# Side-chain swaps in a minibinder against an IclR-family regulator

The target was an IclR-family DNA-binding transcriptional regulator from Pseudomonadota.

Target sequence: MDPTERTLQVLEYIMAAGPGPVKQVDIARHCGLSPSTLNRIVKALSDWGYLFRTSEKYCVRNFRLERNVPMSQTYLAKLDSTMRDLSHRLGVSAEVIVVAGHELLWHSKTDHPDPNVLIRAGVGFRRSLYELDVLSVLYLSRLAWSEIEARFFADGFFETLRKPGQPTRWLSAAKVRDRLERMRSEVFAADTAGNHVGIRRCATVIEDPNGRFLHLLALAEPDDRSDDRMDEYRDALLSVRAELSDLAYAESATNRLVPKHHSMPLRGG

Starting binder sequence: MSRIKRNYSPEERARLEELYERARELRERKRDSGDYEIALGFARVAAALTNPELSVDVKEEILDAFEKELE

The predicted pose of the binder on its target:
């Protein structure tokens, strides 16, 4: 097993074991590693901030990966070319946004083609799902209300306003439910007025053919642009949605196979 | 394999319900603030309260710390 694969095995075992402490002897046993080899890997991961050693016997992960986007080179290549084509053809920034726990996470983006335009949300930017806007509503509307009640504090949602002196407003659970129900049949949403920092977005949801949520695909630009382009943006996003959804499903089905040499722990669903 | 979840005892569930009620009361006290950082702080509390992997003691500490910040 080459050193890169050993490190990946260690990471996957720690992710599958969950957020609590993990015994290093258990990692070594499951990954088929000597104590000295494991110690080098754990030290490197700790030095890079991916885990903490709570003692010489235990590790605790310091990161979380979500597998909301298929990680095959084929999917990633198609996603990258799609984002570049959208950005070039439409004159906007294209963004892939995933869900991690209670947050939206900017997974990847193109720069806006105009070098004088800066869109501050970069790769790795996070925003709470409790802040309702076009992106969070599009995702949350995929969930049944019973799922919202199980996963969220339904009285914790708020929205931002473009109002000096009062930039936020709490939303009742009933108002949240009503907004999500109105959005449930839609796969496209747009905020043509823009957000509090002068950026407007429109987005579509990428799901596999079984309706499983994968990620959002968004277009971002300054909020001072003409509204007559929204139909073009909608058509472009819906066109690529079908292609990405079908490709993600095919990749998901093939990724269920376990490597044949020395079992890797298969802990996720 | 299912996700790791804590099994809360009946006493712990009662404490958790009290924490939810405290959070609702705090939200009502701050209903008209409009402050973005307060809204974000409450969102972090809300995420902790609904996280099945956290102990009730940790949830209480998070809520206590946030309430103290608002004083």
């Amino acid at each position: 097993m080459d050193p890169t694969e050993r490190t990946l095995q260690v990471l996957e075992y720690i992710m599958a074991a969950g957020p609590g402490p993990v015994k290093q002897v258990d990692i070594a046993r499951h990954c088929g590693l000597s104590p000295s080899t494991l110690n080098r890997i754990v030290k490197a991961l700790s030095d890079w901030g991916y885990l903490f050693r709570t003692s010489e016997k235990y590790c605790v992960r310091n990161f979380r990966l979500e597998r909301n986007v298929p990680m095959s080179q084929t999917y990633l290549a198609k996603l990258d070319s799609t984002m570049r084509d959208l950005s070039h053809r439409l004159g906007v920034s294209a963004e892939v946004i995933v869900v991690a726990g209670h947050e939206l996470l900017w997974h990847s983006k193109t720069d806006h083609p105009d070098p004088n335009v800066l869109i501050r949300a970069g790769v790795g930017f996070r925003r709470s799902l409790y802040e309702l806007d076009v992106l969070s509503v599009l995702y949350l509307s995929r969930l049944a209300w019973s799922e919202i009640e199980a996963r969220f504090f339904a009285d914790g949602f708020f929205e931002t306003l473009r109002k000096p002196g009062q930039p936020t407003r709490w939303l009742s659970a009933a108002k949240v439910r009503d907004r999500l129900e109105r959005m449930r049949s839609e796969v496209f949403a747009a905020d043509t007025a823009g957000n509090h920092v002068g950026i407007r977005r429109c987005a579509t949801v990428i799901e596999d053919p079984n309706g499983r949520f994968l990620h959002l695909l968004a277009l971002a630009e300054p909020d001072d642009r003409s509204d007559d382009r929204m139909d073009e943006y909608r058509d472009a996003l819906l066109s690529v949605r079908a292609e990405l959804s079908d490709l993600a499903y095919a990749e998901s089905a093939t990724n269920r196979l376990v490597p044949k040499h020395h079992s890797m722990p298969l802990r996720g669903g | 394999m299912s996700r790791i979840k804590r099994n809360y005892s009946p006493e712990e569930r009662a404490r958790l319900e009290e924490l939810y009620e405290r959070a609702r009361e705090l939200r009502e006290r701050k209903r008209d603030s409009g402050d973005y950082e307060i809204a974000l702080g409450f969102a972090r509390v809300a995420a902790a309260l609904t996280n099945p992997e956290l102990s009730v003691d940790v949830k209480e500490e998070i809520l206590d710390a946030f309430e103290k910040e608002l004083e």

All structures and outcomes described here were predicted by a model, and none was measured in an experiment.

## The end of helix 2

The first mutant carried T50→F. In the binder's second helix, T50 had hydrogen-bonded to target H102 and the R151 backbone, and lay against R151, F152 and F153. The swap gave a large predicted gain, and the mutant became the working design. The binder shifted, with F50 covering target A150 through F153 and binder I4 reaching target F52. Broad aromatic packing probably outweighed the lost hydrogen bonds.

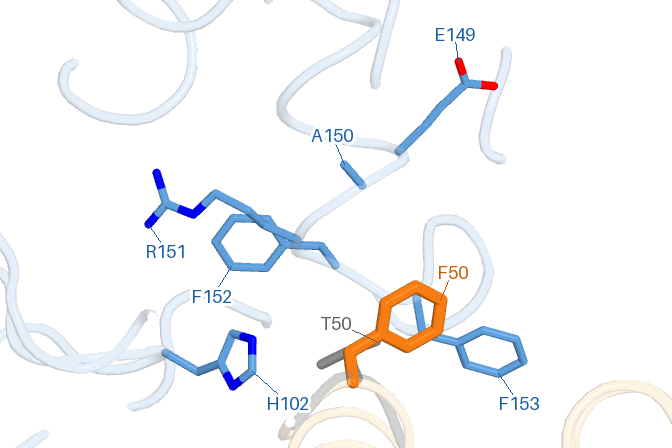
T50→F near target H102 and E149–F153, with the old binder overlaid on the new pose (old side chain gray, new orange, target residues blue). Throughout, dashed lines are the polar contacts of just the one model drawn; the discussion ignores those that don't recur across predictions.

F50→N replaced the ring lying against target A150–F153 with a small amide. The modelled interface deteriorated sharply. N50 hydrogen-bonded to the backbone of target F152 and F153 but no longer touched A150 or R151, suggesting that polar bonds could not replace the ring's coverage.

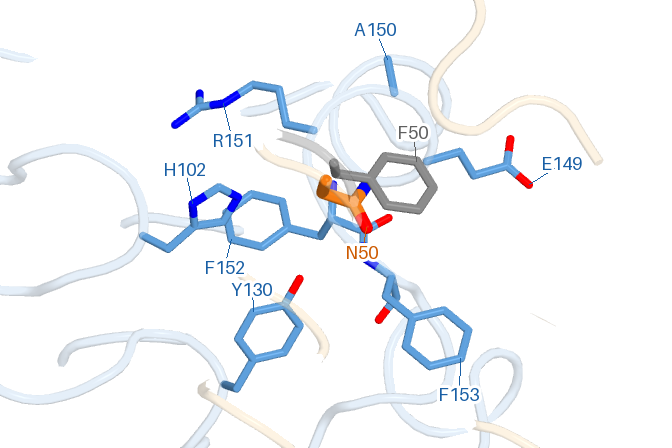
F50→N beside target H102, Y130 and E149–F153.

P52→M changed a binder loop proline that touched target F63. A large predicted loss followed. Methionine found no stable partner, and the binder moved, bringing its N51 against target H102, Y130 and R151 while F50 left R151. The rigid proline may have helped position the end of the helix.

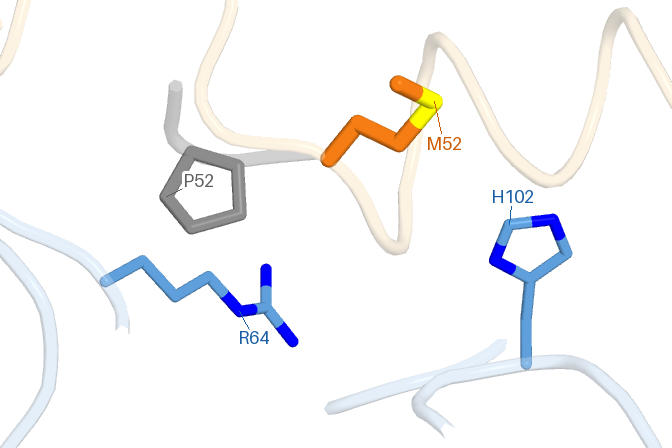
P52→M near target R64 and H102, with the old binder overlaid on the new pose.

A47→P altered a helix 2 alanine resting on target H102. The predicted loss was large, and the binder could no longer be placed reliably. Proline lacks a backbone amide hydrogen and probably disrupted the helix.

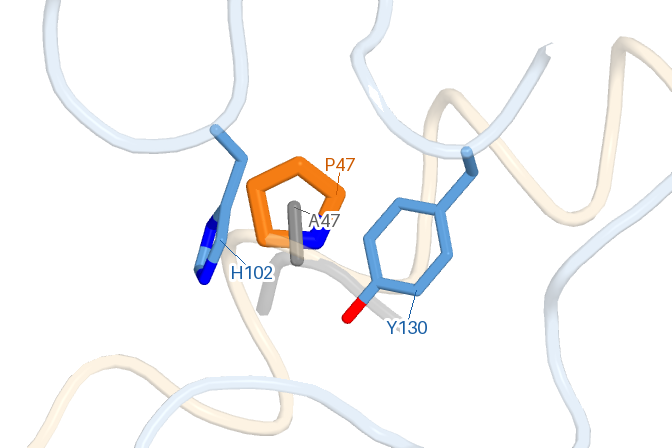
A47→P near target H102 and Y130, with the mutant overlaid on the earlier pose.

## Contacts around target W170 and T54

F42→M exchanged a helix 2 ring that leaned on target W170. The modelled interface was essentially unchanged, and the swap was not kept. Methionine also touched W170, so a flexible hydrophobic side chain appeared sufficient.

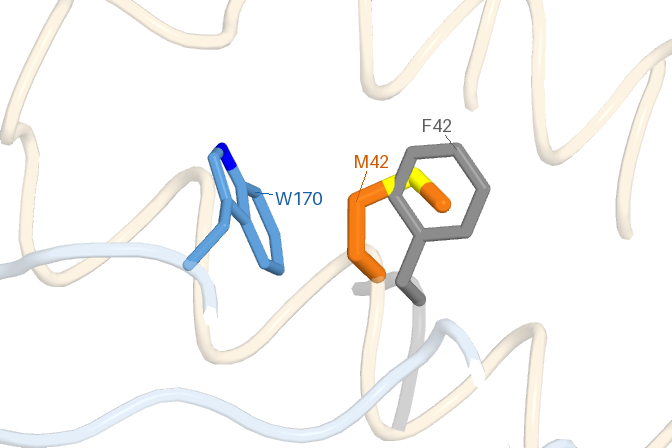
F42→M beside target W170.

N7→F changed a residue in the binder's N-terminal loop that only grazed target T54. There was no appreciable predicted gain or loss, and N7 stayed. The ring made no lasting contact. Binder I4 also left target F52, which suggested that this contact mattered little.

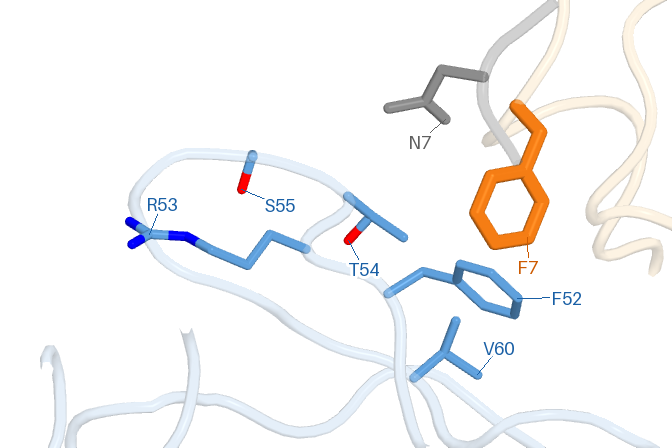
N7→F near target F52–S55 and V60.

R27→H replaced a helix 1 arginine that hydrogen-bonded to the backbone of target D155 and L171 and lay against D155 and W170. The modelled interface deteriorated greatly, leaving no dependable binding arrangement. Histidine, shorter and mostly neutral, probably could not reproduce those bonds.

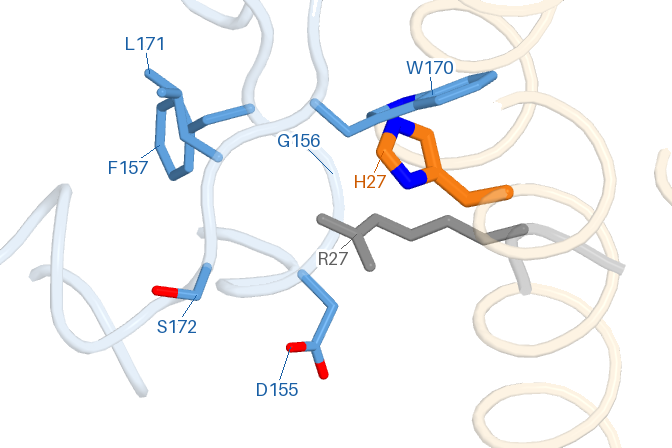
R27→H near target D155, W170 and L171, with the mutant overlaid on the earlier pose.

R27→Y put a larger ring in place of the same arginine, between target D155, W170 and L171. This also brought a large predicted loss and an uncertain placement. Together, the two mutants suggested a need for arginine's reach, charge and multiple hydrogen-bond donors.

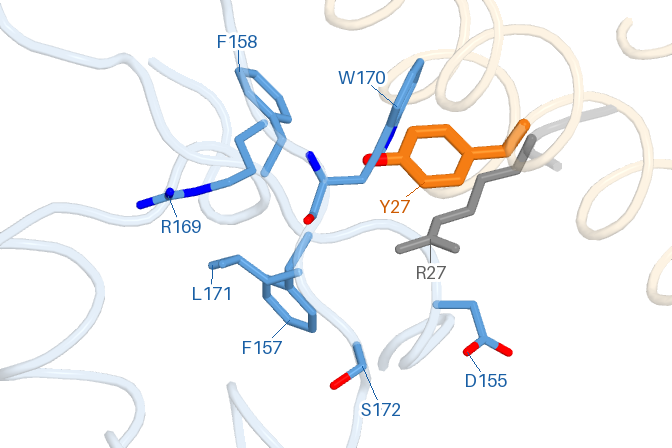
R27→Y near target D155, W170 and L171, with the mutant overlaid on the earlier pose.

## The face of helix 2

Y36→F removed the hydroxyl from a tyrosine that hydrogen-bonded to target E131 and touched F158, T160 and T168. The modelled interface held about level, and the working design kept Y36. Phenylalanine still touched E131, F158 and T168, implying that the ring mattered more than the hydrogen bond.

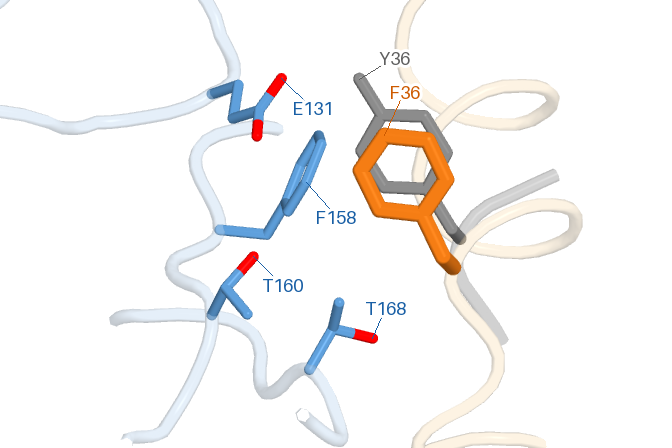
Y36→F among target E131, F158, T160 and T168.

A43→M lengthened a small side chain that sat against target Y130. The result was a large predicted loss. No reliable pose emerged, possibly because the helix lay too close to the target to accommodate methionine.

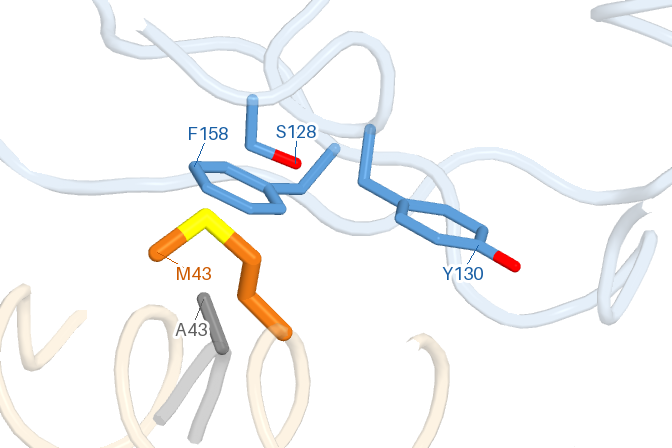
A43→M near target S128, Y130 and F158.

F50→L exchanged the ring covering target A150–F153 for a branched aliphatic group. The modelled interface deteriorated severely, and the binder's position became uncertain. Hydrophobicity alone seemed insufficient without the ring's size and flat shape.

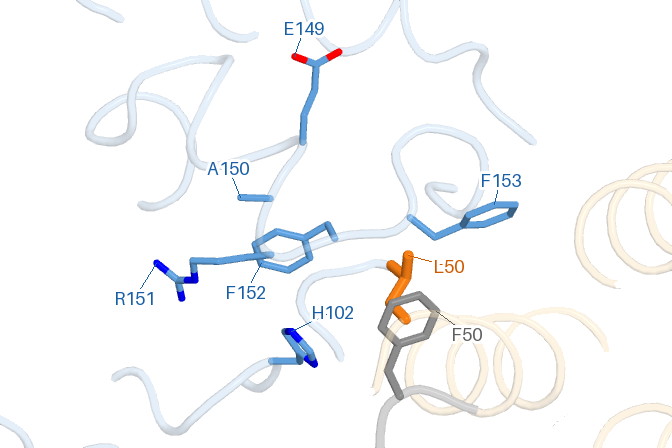
F50→L beside target H102 and E149–F153.

F50→Q replaced the same ring on target A150–F153 with an amide longer than asparagine. Again the predicted loss was large. Glutamine touched R151, F152 and F153 and hydrogen-bonded to the F152 backbone, but missed A150. Threonine, asparagine, leucine and glutamine had all fallen well short of phenylalanine, consistent with a preference for a broad aromatic surface.

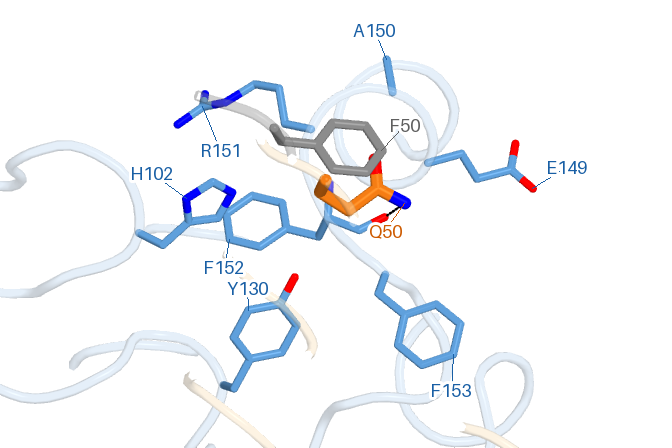
F50→Q beside target H102, Y130 and E149–F153.

## Contacts around target T168 and F153

D35→S changed an aspartate in the loop between the binder's helices, where it had only brushed target T168. The modelled interface improved, and this mutant, which retained F50, became the working design. The S35 backbone hydrogen-bonded to T168, and binder L49 gained contact with target F153. A smaller, uncharged residue may have let the loop settle closer.

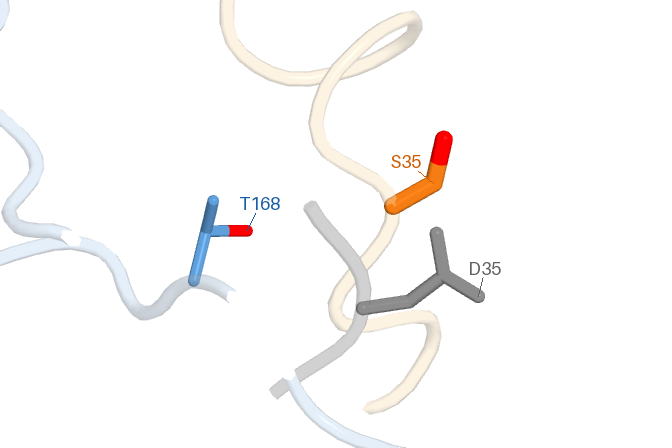
D35→S beside target T168.

A46→M enlarged a helix 2 alanine nestled against target Y130 and F153. It produced a large predicted loss. Methionine kept both partners, but the binder shifted: its Y20 and A23 left target F153, and its R24 lost packing against target D155. The added bulk probably levered helix 1 away.

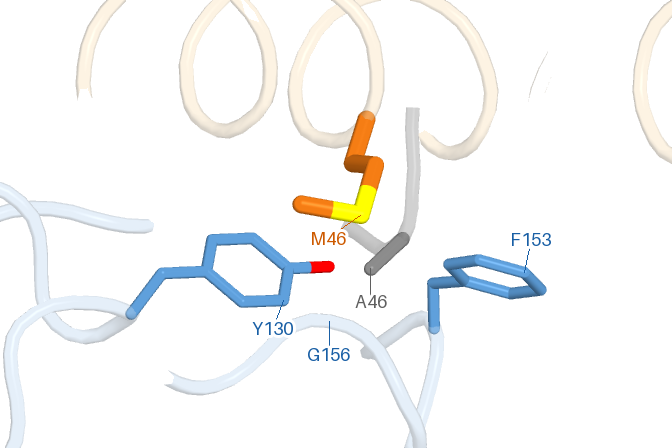
A46→M among target Y130, F153 and G156.

Y20→F removed the hydroxyl from a helix 1 tyrosine resting on target F153. The modelled interface deteriorated. F20 hardly reached F153, and binder R24 lost packing against target D155, although binder E53 met target R64. The contacts did not explain why the hydroxyl mattered.

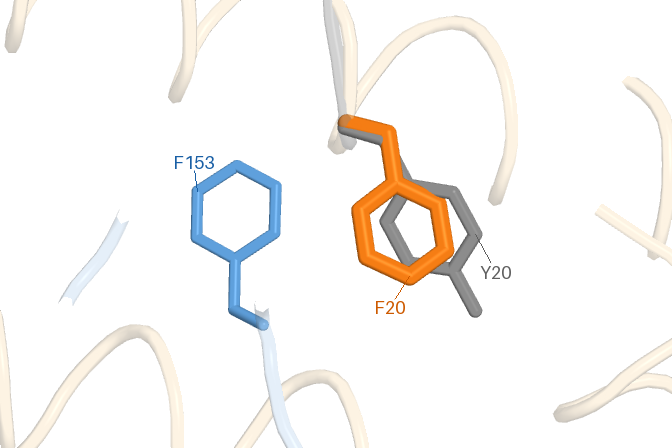
Y20→F beside target F153, with the old binder overlaid on the new pose.

A39→I introduced a branched side chain where a helix 2 alanine touched target F158 and T168. The outcome was a large predicted loss. Isoleucine additionally reached target R169 and W170, but the binder moved, losing packing by Y20 and R24 and a hydrogen bond from its G34 backbone to target T168. The new contacts apparently came at the expense of the overall fit.

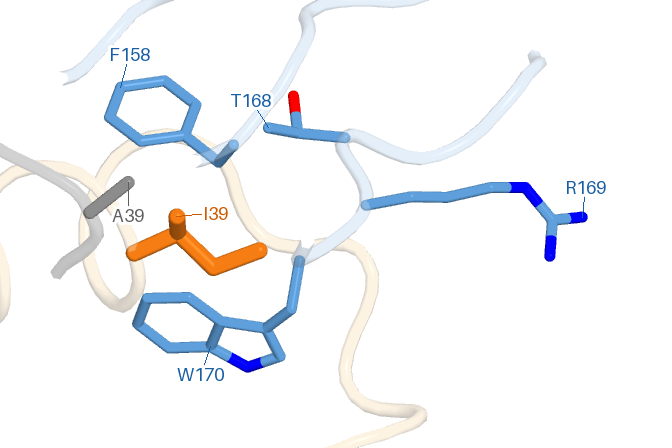
A39→I among target F158, T168, R169 and W170.

A39→L placed leucine, which suits helices better than isoleucine, at the same contact with target F158 and T168. The modelled interface again deteriorated sharply. Leucine also reached target R169 and W170 in a shifted pose, while binder K30 left W170, S35 lost its bond to T168, and Y36 left target T160. Excess size was the likeliest explanation for both swaps.

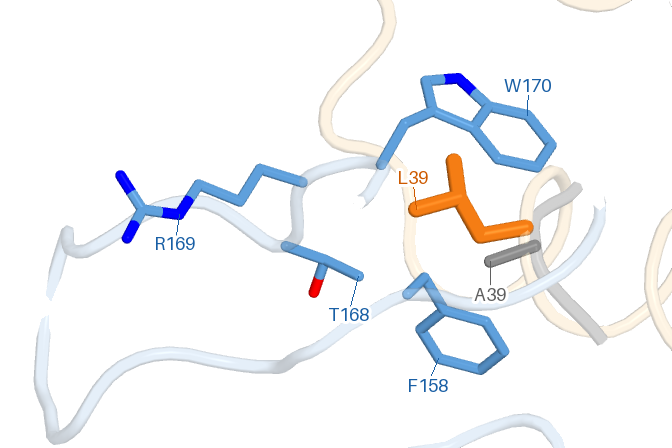
A39→L among target F158, T168, R169 and W170.

## The interface as a whole

The best design was T50→F + D35→S, a large predicted gain over the start, with a confidently modelled interface.

Final binder sequence: MSRIKRNYSPEERARLEELYERARELRERKRDSGSYEIALGFARVAAALFNPELSVDVKEEILDAFEKELE

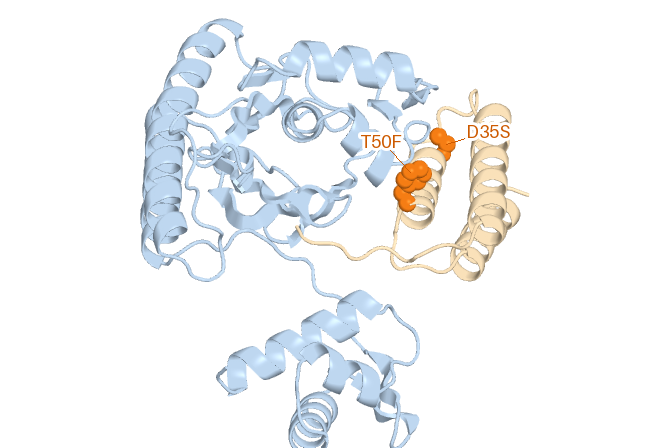
The final complex, with the target pale blue, the binder pale orange and the side chains that differ from the start shown as orange spheres.

The predictions favored a binder with aromatic rings at both ends of helix 2: phenylalanine at position 50 against target A150–F153, and tyrosine or phenylalanine at 36 against target E131, F158 and T168. Between them, they favored alanine at 39, 43, 46 and 47, and accepted either phenylalanine or methionine at 42 beside target W170. On helix 1, they preferred arginine at 27, reaching target D155 and W170, and tyrosine at 20, against target F153. In the binder's loops, serine was favored over aspartate at 35, and proline over methionine at 52.

The changes to avoid, according to the predictions, were added bulk at binder positions 39, 43 and 46, proline at 47, a ring in place of R27, and a polar or aliphatic replacement for F50.